# Mutational analysis of a minibinder against a bacterial nucleoside diphosphate kinase regulator

The target was a bacterial nucleoside diphosphate kinase regulator.

Target sequence: MKKDIDAKKIYITEDDMNRLEEVLAIAARNAKRDFKHLEGLTKELMKAEIVDSTEIPSNVITMNSRVLLNDLEQNVTKEYVVAYPGDANIEQNRVSVLSPLGTAMIGCRVGHILKVKTPTGERRLKVQKILYQPEKAGDYHL

Starting binder sequence: SAVVLSEEELEELAEEFTERLRKSGRPVAVIRAIAERLAEMGLSEEEIVEDGIEILKRMYAGYAGFKKQERHVRELLRSFAEEARRRRSR

Co-folded model of the target and the binder:
Amino acid sequence: MKKDIDAKKIYITEDDMNRLEEVLAIAARNAKRDFKHLEGLTKELMKAEIVDSTEIPSNVITMNSRVLLNDLEQNVTKEYVVAYPGDANIEQNRVSVLSPLGTAMIGCRVGHILKVKTPTGERRLKVQKILYQPEKAGDYHL
Amino acid sequence: SAVVLSEEELEELAEEFTERLRKSGRPVAVIRAIAERLAEMGLSEEEIVEDGIEILKRMYAGYAGFKKQERHVRELLRSFAEEARRRRSR
């Protein structure tokens, strides 16, 4: 049986991978006994395909991308930004990459259906459009 | 080097923990379990980190993302090794 660690594959820029690894390393050092919040992102990054920032397709969600998500149950579209933890702000829909939603978003392509667990069940959110991708705009230093 | 397990032992453990990872889907929890197993075998903290990395390299062979996560993984292994060895010193 071949190794079946995870069937989902995501794309992460080399620059984002380096910064995200640093975020996770610091969080692991400071977590003491509560490591559950690191599981999701660690899982995704372990299997990620790494792409140069100048070659990442424009339809891939990268860090600091502004994205329209369509909630398929409510048929409502909302804009979110995938943010580093220190820049997260729920009132501005800037979701931390460590959150369930942010982790589900990072590295996914337009058209993908994100599955996010909530207390009331699983929500399905379609990646409808990327409004701003830093790499496409040439903003490599965010 | 601080790696003390034989190639055969590393492969056997990598196969076991690959199956556990497949069932759980929780890599951080599996890393904790690796550290606990190596502590049960009497390895020192630094041996747990280095042998744990060798086990994980075999588990994630072919995944470029793992190589970029090595510092994060080392921090996890170190934390879990310290915890596991503290409990066993009692």

None of these binders was made or assayed, and all structures and binding effects are computed predictions.

## 1. F80Y

Phe80, in helix 4 of the binder, rested against target Phe35. Mutation to tyrosine was predicted to be deleterious. The ring kept that contact, but binder Arg71 lost a backbone hydrogen bond to target Glu21. The added hydroxyl may have suited this nonpolar contact poorly.

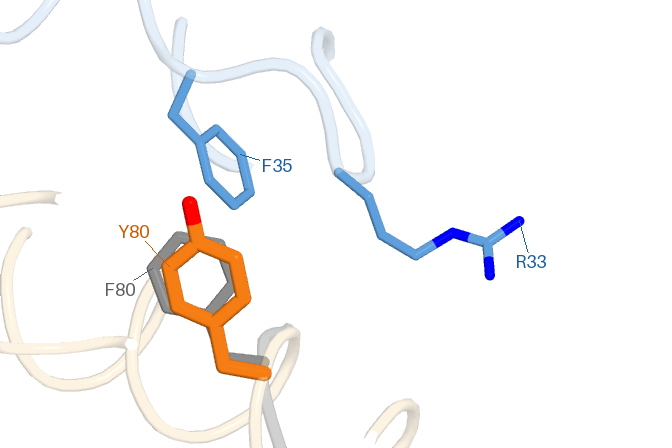
F80Y near target Arg33 and Phe35, with the old side chain in gray, the new one in orange and target residues in blue. Dashes in these pictures mark polar contacts in a single prediction; the text follows the consensus of the predictions, so the two can differ.

## 2. M59V and A61G

Binder Met59, in helix 3, grazed target Ile5, while Ala61 in the following loop made no stable target contact. Predicted affinity was lower for the double variant. Neither new residue engaged the target, and the backbone hydrogen bond between binder Phe66 and target Met46 disappeared. Either mutation could have unsettled the approach to helix 4.

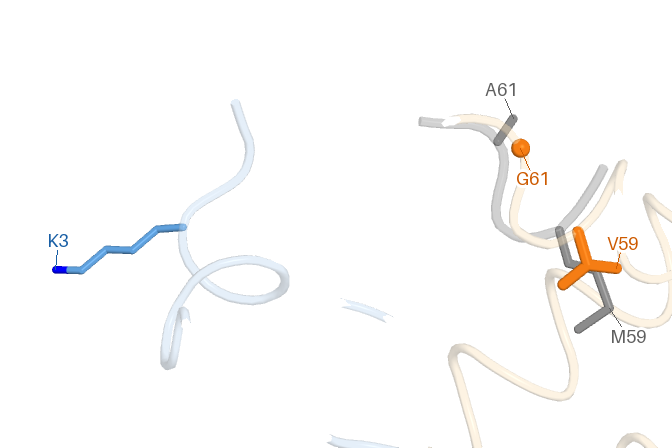
M59V and A61G, shown with target Lys3.

## 3. Q69L and S79F

In binder helix 4, Gln69 lay against target Glu21, Leu45 and Met46, and Ser79 only brushed target Ala28 and Phe35. The predicted effect was positive, and this variant became the parent sequence.

Leu69 kept the glutamine's partners and added target Met17, while Phe79 packed against target Phe35. Binder Tyr63 gained hydrogen bonds to the target backbone, although Phe66 and Arg71 each lost a backbone hydrogen bond. Both mutations placed hydrophobic side chains on hydrophobic surface, a plausible source of the gain, but their contributions were not separated.

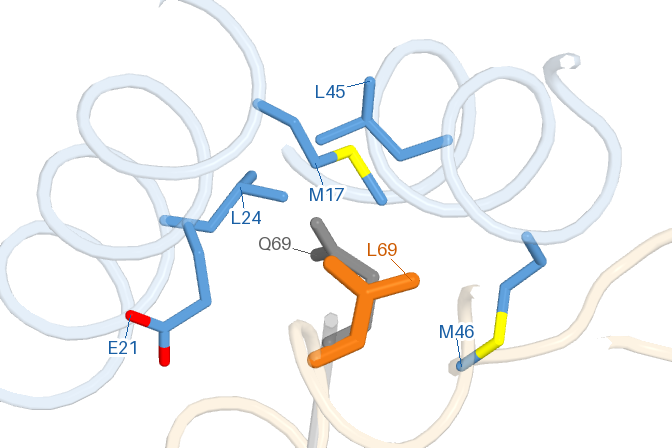
Q69L among target Met17, Glu21, Leu24, Leu45 and Met46.

## 4. K68Q

Binder Lys68, in helix 4, formed a salt bridge with target Glu14, hydrogen-bonded to Asn18 and lay along Met17 and Ile50. Glutamine here was expected to hurt binding. It retained the contacts with target Met17 and Asn18 but lost Glu14 and Ile50, suggesting that lysine's charge and reach were useful.

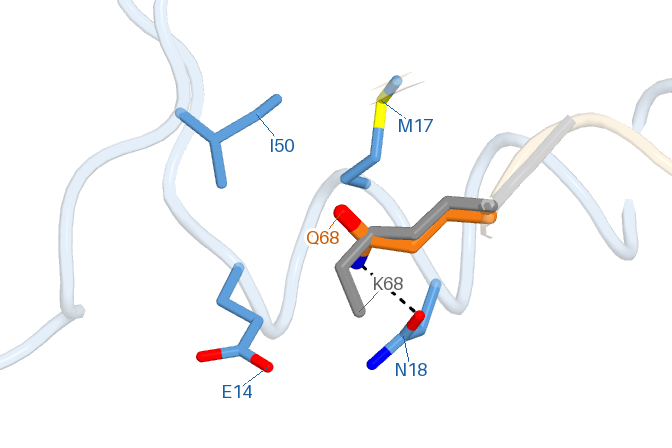
K68Q with target Glu14, Met17, Asn18 and Ile50.

## 5. H72R

His72, in binder helix 4, contacted target Glu21 and Leu24 and made hydrogen bonds with both and with Thr42. With arginine, predicted affinity was much lower. The variant could not be placed reliably on the target, so its contacts were unknown. A long, charged side chain may not have fitted this partly hydrophobic site.

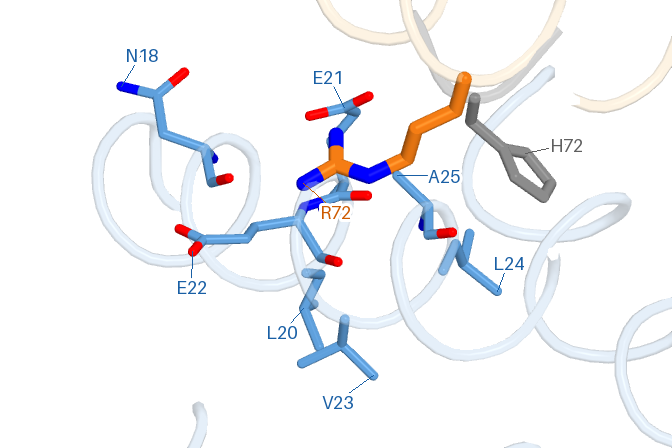
H72R superimposed on the parent pose, with target residues including Glu21, Leu24 and Ala25.

## 6. P27A

Pro27, at the start of binder helix 2, touched target Thr42 and Lys43. Alanine was predicted to be neutral and was not carried forward. Ala27 kept the contact with target Lys43 and made a backbone hydrogen bond to Glu39, which proline cannot donate. This may have offset losses, including binder Tyr63's hydrogen bonds.

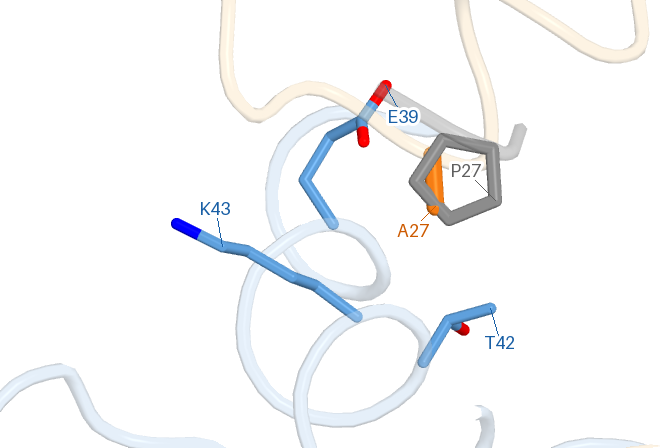
P27A beside target Glu39, Thr42 and Lys43.

## 7. R32N and L76Y

Binder Arg32, in helix 2, made only glancing contact with target Phe35, whereas Leu76 in helix 4 packed against target Ala28 and Phe35. The pair was predicted to be strongly deleterious. Asn32 had no lasting contact, Tyr76 exchanged target Ala28 for Thr42, and binder residues 26 to 28 lost contacts with target Glu39 and Thr42. The larger ring may have crowded helix 2, although R32N could also have contributed.

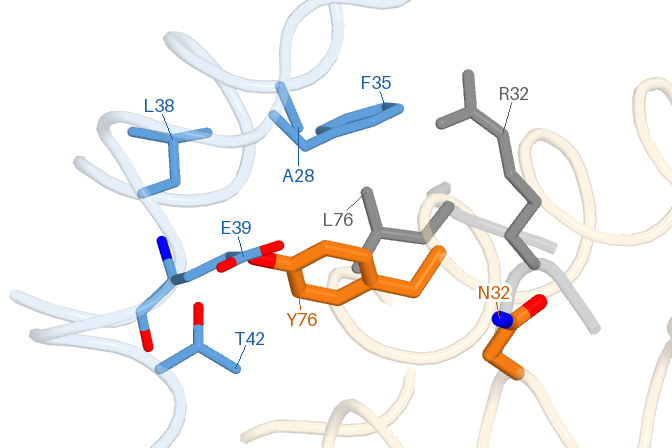
L76Y and R32N with target Ala28, Phe35, Leu38, Glu39 and Thr42.

## 8. H72L

Binder His72, with its hydrogen bonds to target Thr42 and the Leu24 backbone, was next mutated to leucine. Predicted affinity was higher, and the mutation joined the parent sequence.

Leu72 gave up those bonds but kept the backbone bond to target Glu21 and packed against Glu21, Leu24 and Ala25. Binder Arg26 also gained a salt bridge with target Glu39. Taken with H72R, this suggested that the site favored a compact hydrophobic residue. Histidine's hydrogen bonds may not have repaid the cost of removing it from water.

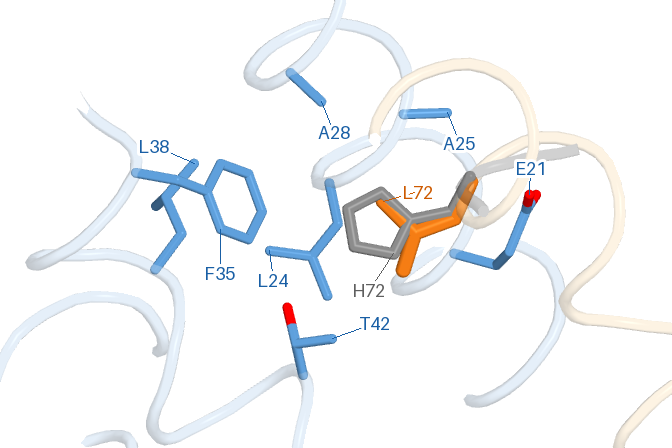
H72L with target residues including Glu21, Leu24, Ala25 and Thr42.

## 9. L76R

In the new parent sequence, Leu76 of helix 4 leaned on target Phe35. The predicted effect of arginine was strongly negative, and no dependable bound arrangement emerged. Both variants with a larger, more polar residue at position 76 had thus fared badly, consistent with a confined, nonpolar site.

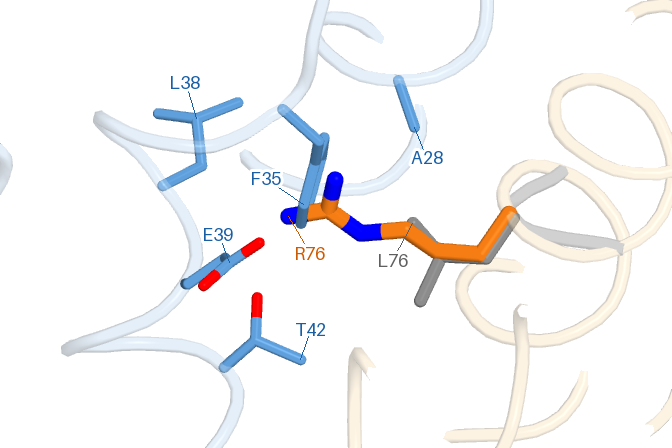
L76R superimposed on the parent pose, with target Ala28, Phe35, Leu38, Glu39 and Thr42.

## 10. K68I and L69F

These mutations changed neighbors in binder helix 4: Lys68, paired with target Glu14, and Leu69, seated among target Met17, Glu21, Leu45 and Met46. Together they were expected to hurt binding substantially. Ile68 touched target Met17 and Glu21 but lost lysine's polar bonds, while Phe69 additionally reached target Leu24. The missing charge, an oversized ring or both may have been responsible.

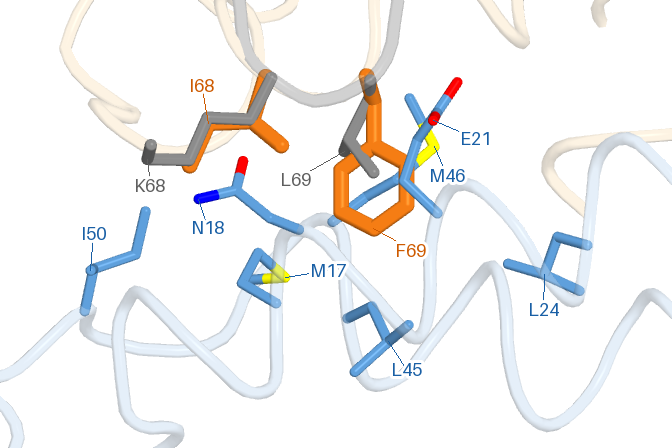
K68I and L69F with target residues including Met17, Glu21, Leu24 and Met46.

## 11. G65V

Gly65, early in binder helix 4, lay just within reach of target Met17 and Ile50. Valine gave a much lower predicted affinity. It packed against target Met46 and Ile50, but binder Tyr60 lost target Met46, Tyr63 lost a hydrogen bond and Arg26 lost its salt bridge. Glycine probably allowed a close approach that a branched side chain obstructed.

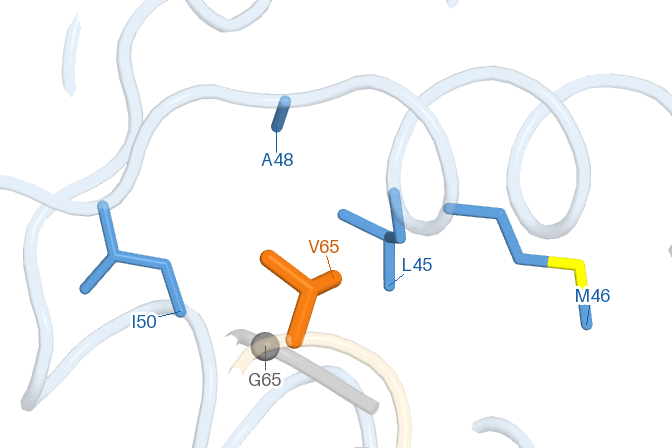
G65V near target Leu45, Met46, Ala48 and Ile50.

## 12. R71K

Binder Arg71, in helix 4, formed a salt bridge with target Glu21 and also touched Glu22 and Ala25. Lysine left predicted affinity about the same and was not adopted. Its salt bridge went to target Glu22 instead, and its charge lay near target Arg29. Either cation appeared able to serve this acidic patch.

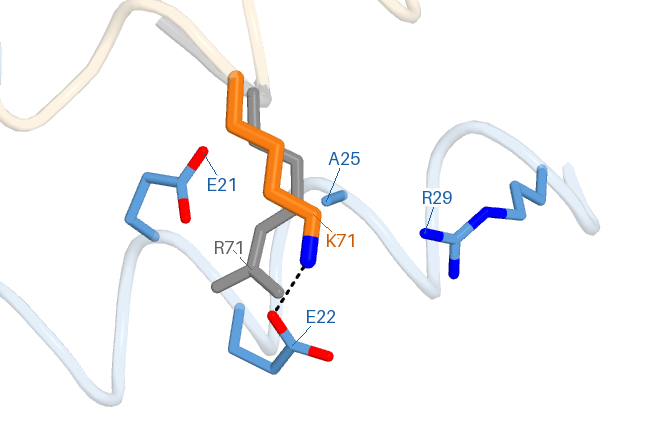
R71K with target Glu21, Glu22, Ala25 and Arg29.

## 13. Y60E and F79W

Binder Tyr60, in helix 3, contacted target Met46, and Phe79, in helix 4, lay against target Ala31 and Asp34 in this parent. The combination was predicted to be highly deleterious. Glu60 made no stable contact, and Trp79 moved to target Arg29. Lost aromatic packing at position 60 or extra bulk at 79 could each explain the result.

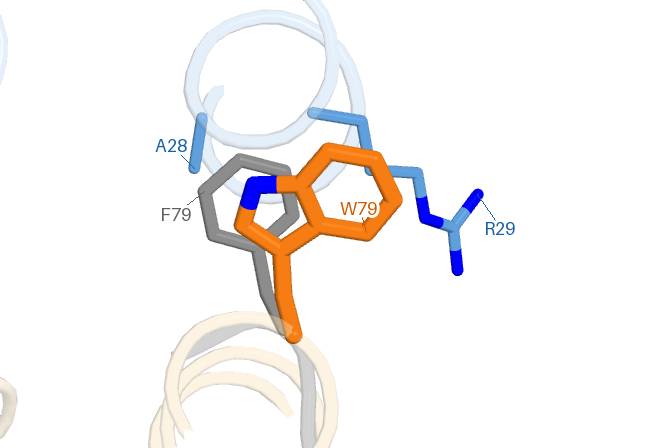
F79W near target Ala28 and Arg29, with the parent binder superimposed on the variant's pose.

## 14. R26E

Arg26, in the binder loop before helix 2, formed a salt bridge with target Glu39. Reversing its charge was expected to help binding, and the variant became the parent sequence.

The binder shifted, and Glu26 paired with target Lys36 despite lying near the like-charged Glu39. The backbones of binder Val28 and Ala29 hydrogen-bonded to target Glu39, and Pro27 regained target Thr42, while some contacts around target Met46 were lost. The gain may have come from both the new ion pair and better seating of helix 2, whose exposed amide groups suit a carboxylate.

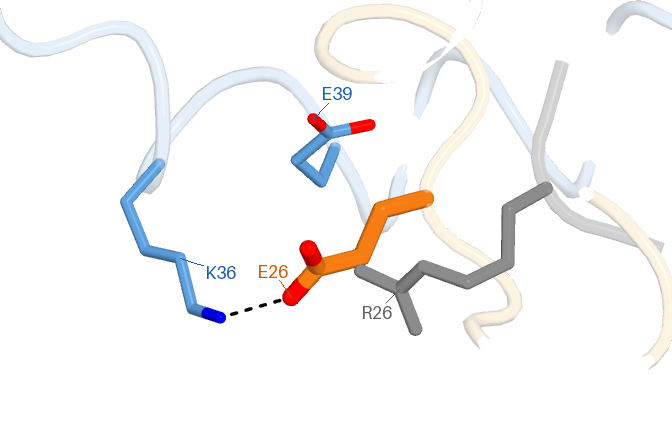
R26E with target Lys36 and Glu39.

## 15. L69V

Binder Leu69, in helix 4, still contacted target Met17, Glu21, Leu45 and Met46. Shortening it to valine had a large negative predicted effect. Val69 no longer reached target Met17, and valine is also less favorable in helices. Alongside the glutamine and phenylalanine results, this pointed to a need for leucine's size and shape as well as its hydrophobicity.

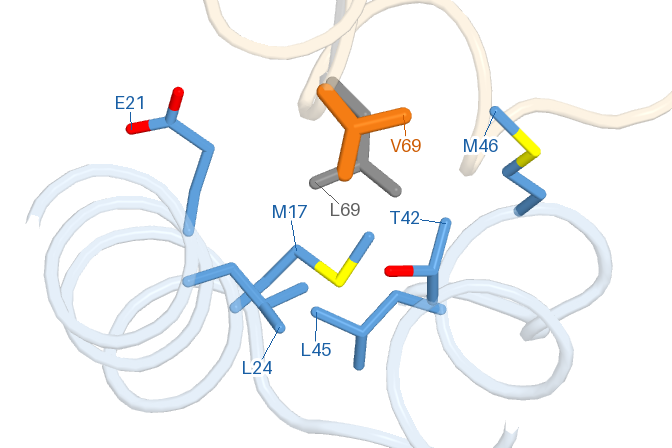
L69V with target residues including Met17, Glu21, Leu45 and Met46.

## 16. P27L and E75T

Binder Pro27, in helix 2, sat against target Thr42 and Lys43, and Glu75, in helix 4, formed a salt bridge with target Arg29. The double variant had lower predicted affinity. Leu27 touched target Lys43 and Met46 and bonded through its backbone to Glu39, whereas Thr75 merely skimmed target Ala28. The lost salt bridge was a plausible cause, but a cost from Leu27 was not excluded.

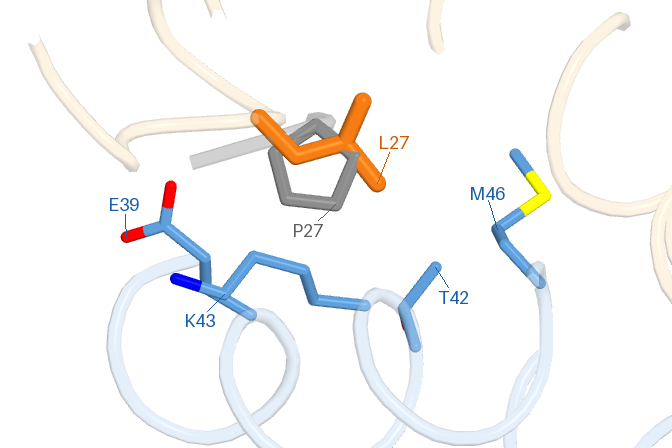
P27L beside target Glu39, Thr42, Lys43 and Met46.

## 17. R22Q

Arg22, in binder helix 1, had no consistent target partner. Glutamine was predicted to be neutral, so the parent sequence was kept. Gln22 hydrogen-bonded to the backbone of target Asp4, and other binder residues picked up target Lys2 and Ile5. Contacts with this possibly flexible N-terminal segment seemed to add little.

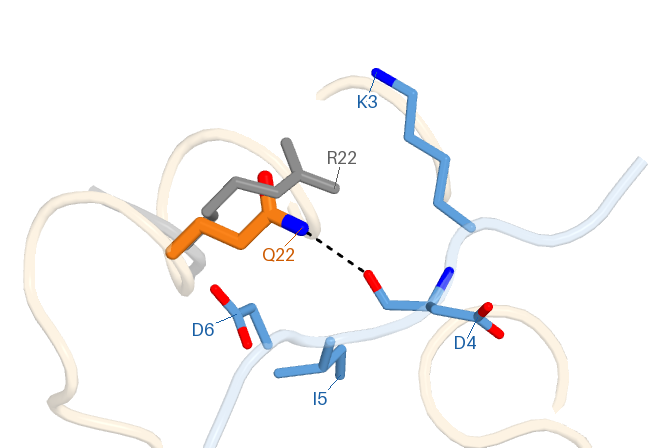
R22Q near target Lys3, Asp4, Ile5 and Asp6.

## 18. Y63S

Binder Tyr63, in the loop before helix 4, rested on target Lys47. Serine was expected neither to help nor to hurt and was not retained. It hydrogen-bonded to the backbone of target Met46, perhaps compensating for the missing ring.

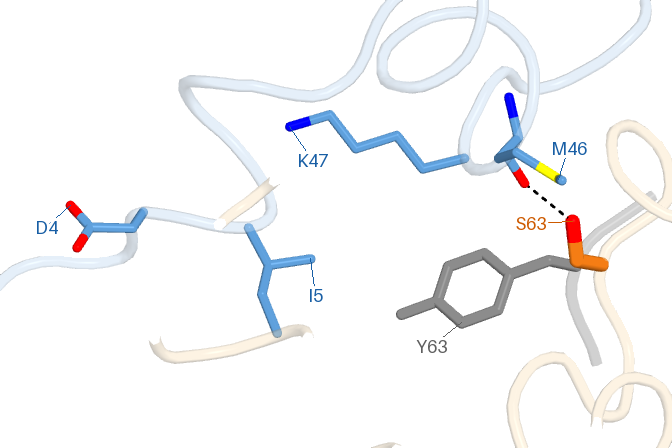
Y63S with target Asp4, Ile5, Met46 and Lys47.

## 19. A29T

Ala29, in binder helix 2, made a backbone hydrogen bond to target Glu39. Predicted affinity was essentially unchanged with threonine, and alanine was kept. Thr29 preserved that bond and added another through its side chain, which may have offered little advantage over bonding to water.

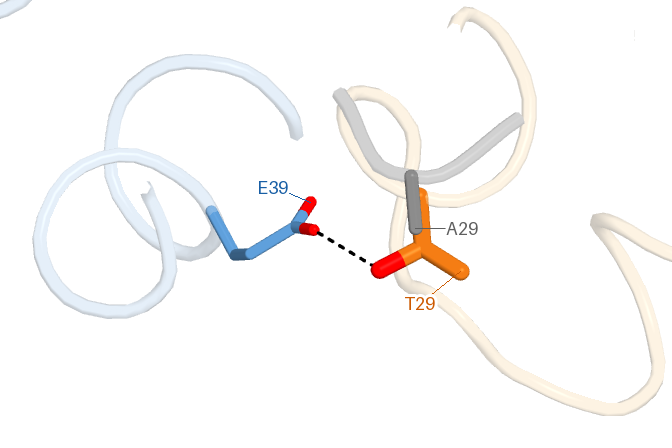
A29T beside target Glu39.

## Final design and predicted preferences

The best design carried R26E, Q69L, H72L and S79F. Its predicted affinity was much higher than that of the starting binder, and its interface was modelled with confidence.

Final binder sequence: SAVVLSEEELEELAEEFTERLRKSGEPVAVIRAIAERLAEMGLSEEEIVEDGIEILKRMYAGYAGFKKLERLVRELLRFFAEEARRRRSR

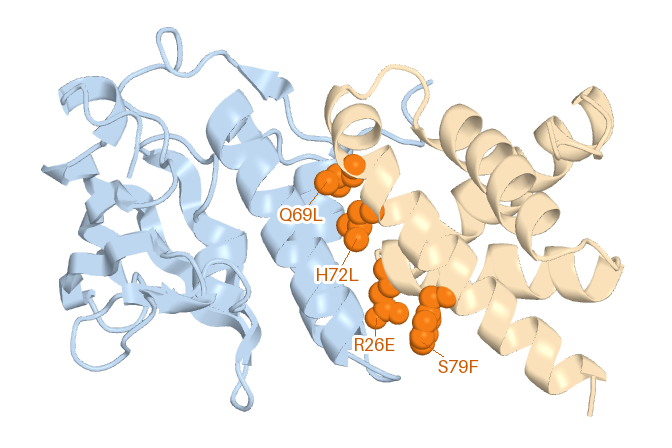
The final complex, with the target in pale blue, the binder in pale orange and the side chains changed from the start as orange spheres.

The predictions favored a closely fitted hydrophobic face on binder helix 4. Leucine suited position 69, against target Met17, Leu45 and Met46, and position 72, against target Leu24 and Ala25. Binder Leu76, Phe79 and Phe80 gathered around target Phe35.

Around this face, the favored design had complementary charges: binder Lys68 for target Glu14, Glu26 for target Lys36 and, less certainly, Glu75 for target Arg29. The start of helix 2 offered its backbone to target Glu39. Binder positions 22, 27, 29, 63 and 71 tolerated the single mutations tried.

The predictions argued against arginine at binder positions 72 and 76, valine at 65 and 69, tyrosine at 80 and removal of the charge at 68. Larger aromatics at 69, 76 and 79 also appeared unfavorable, but were tried only alongside other mutations. Overall, predicted binding seemed to depend more on side-chain fit than on added contacts or hydrogen bonds.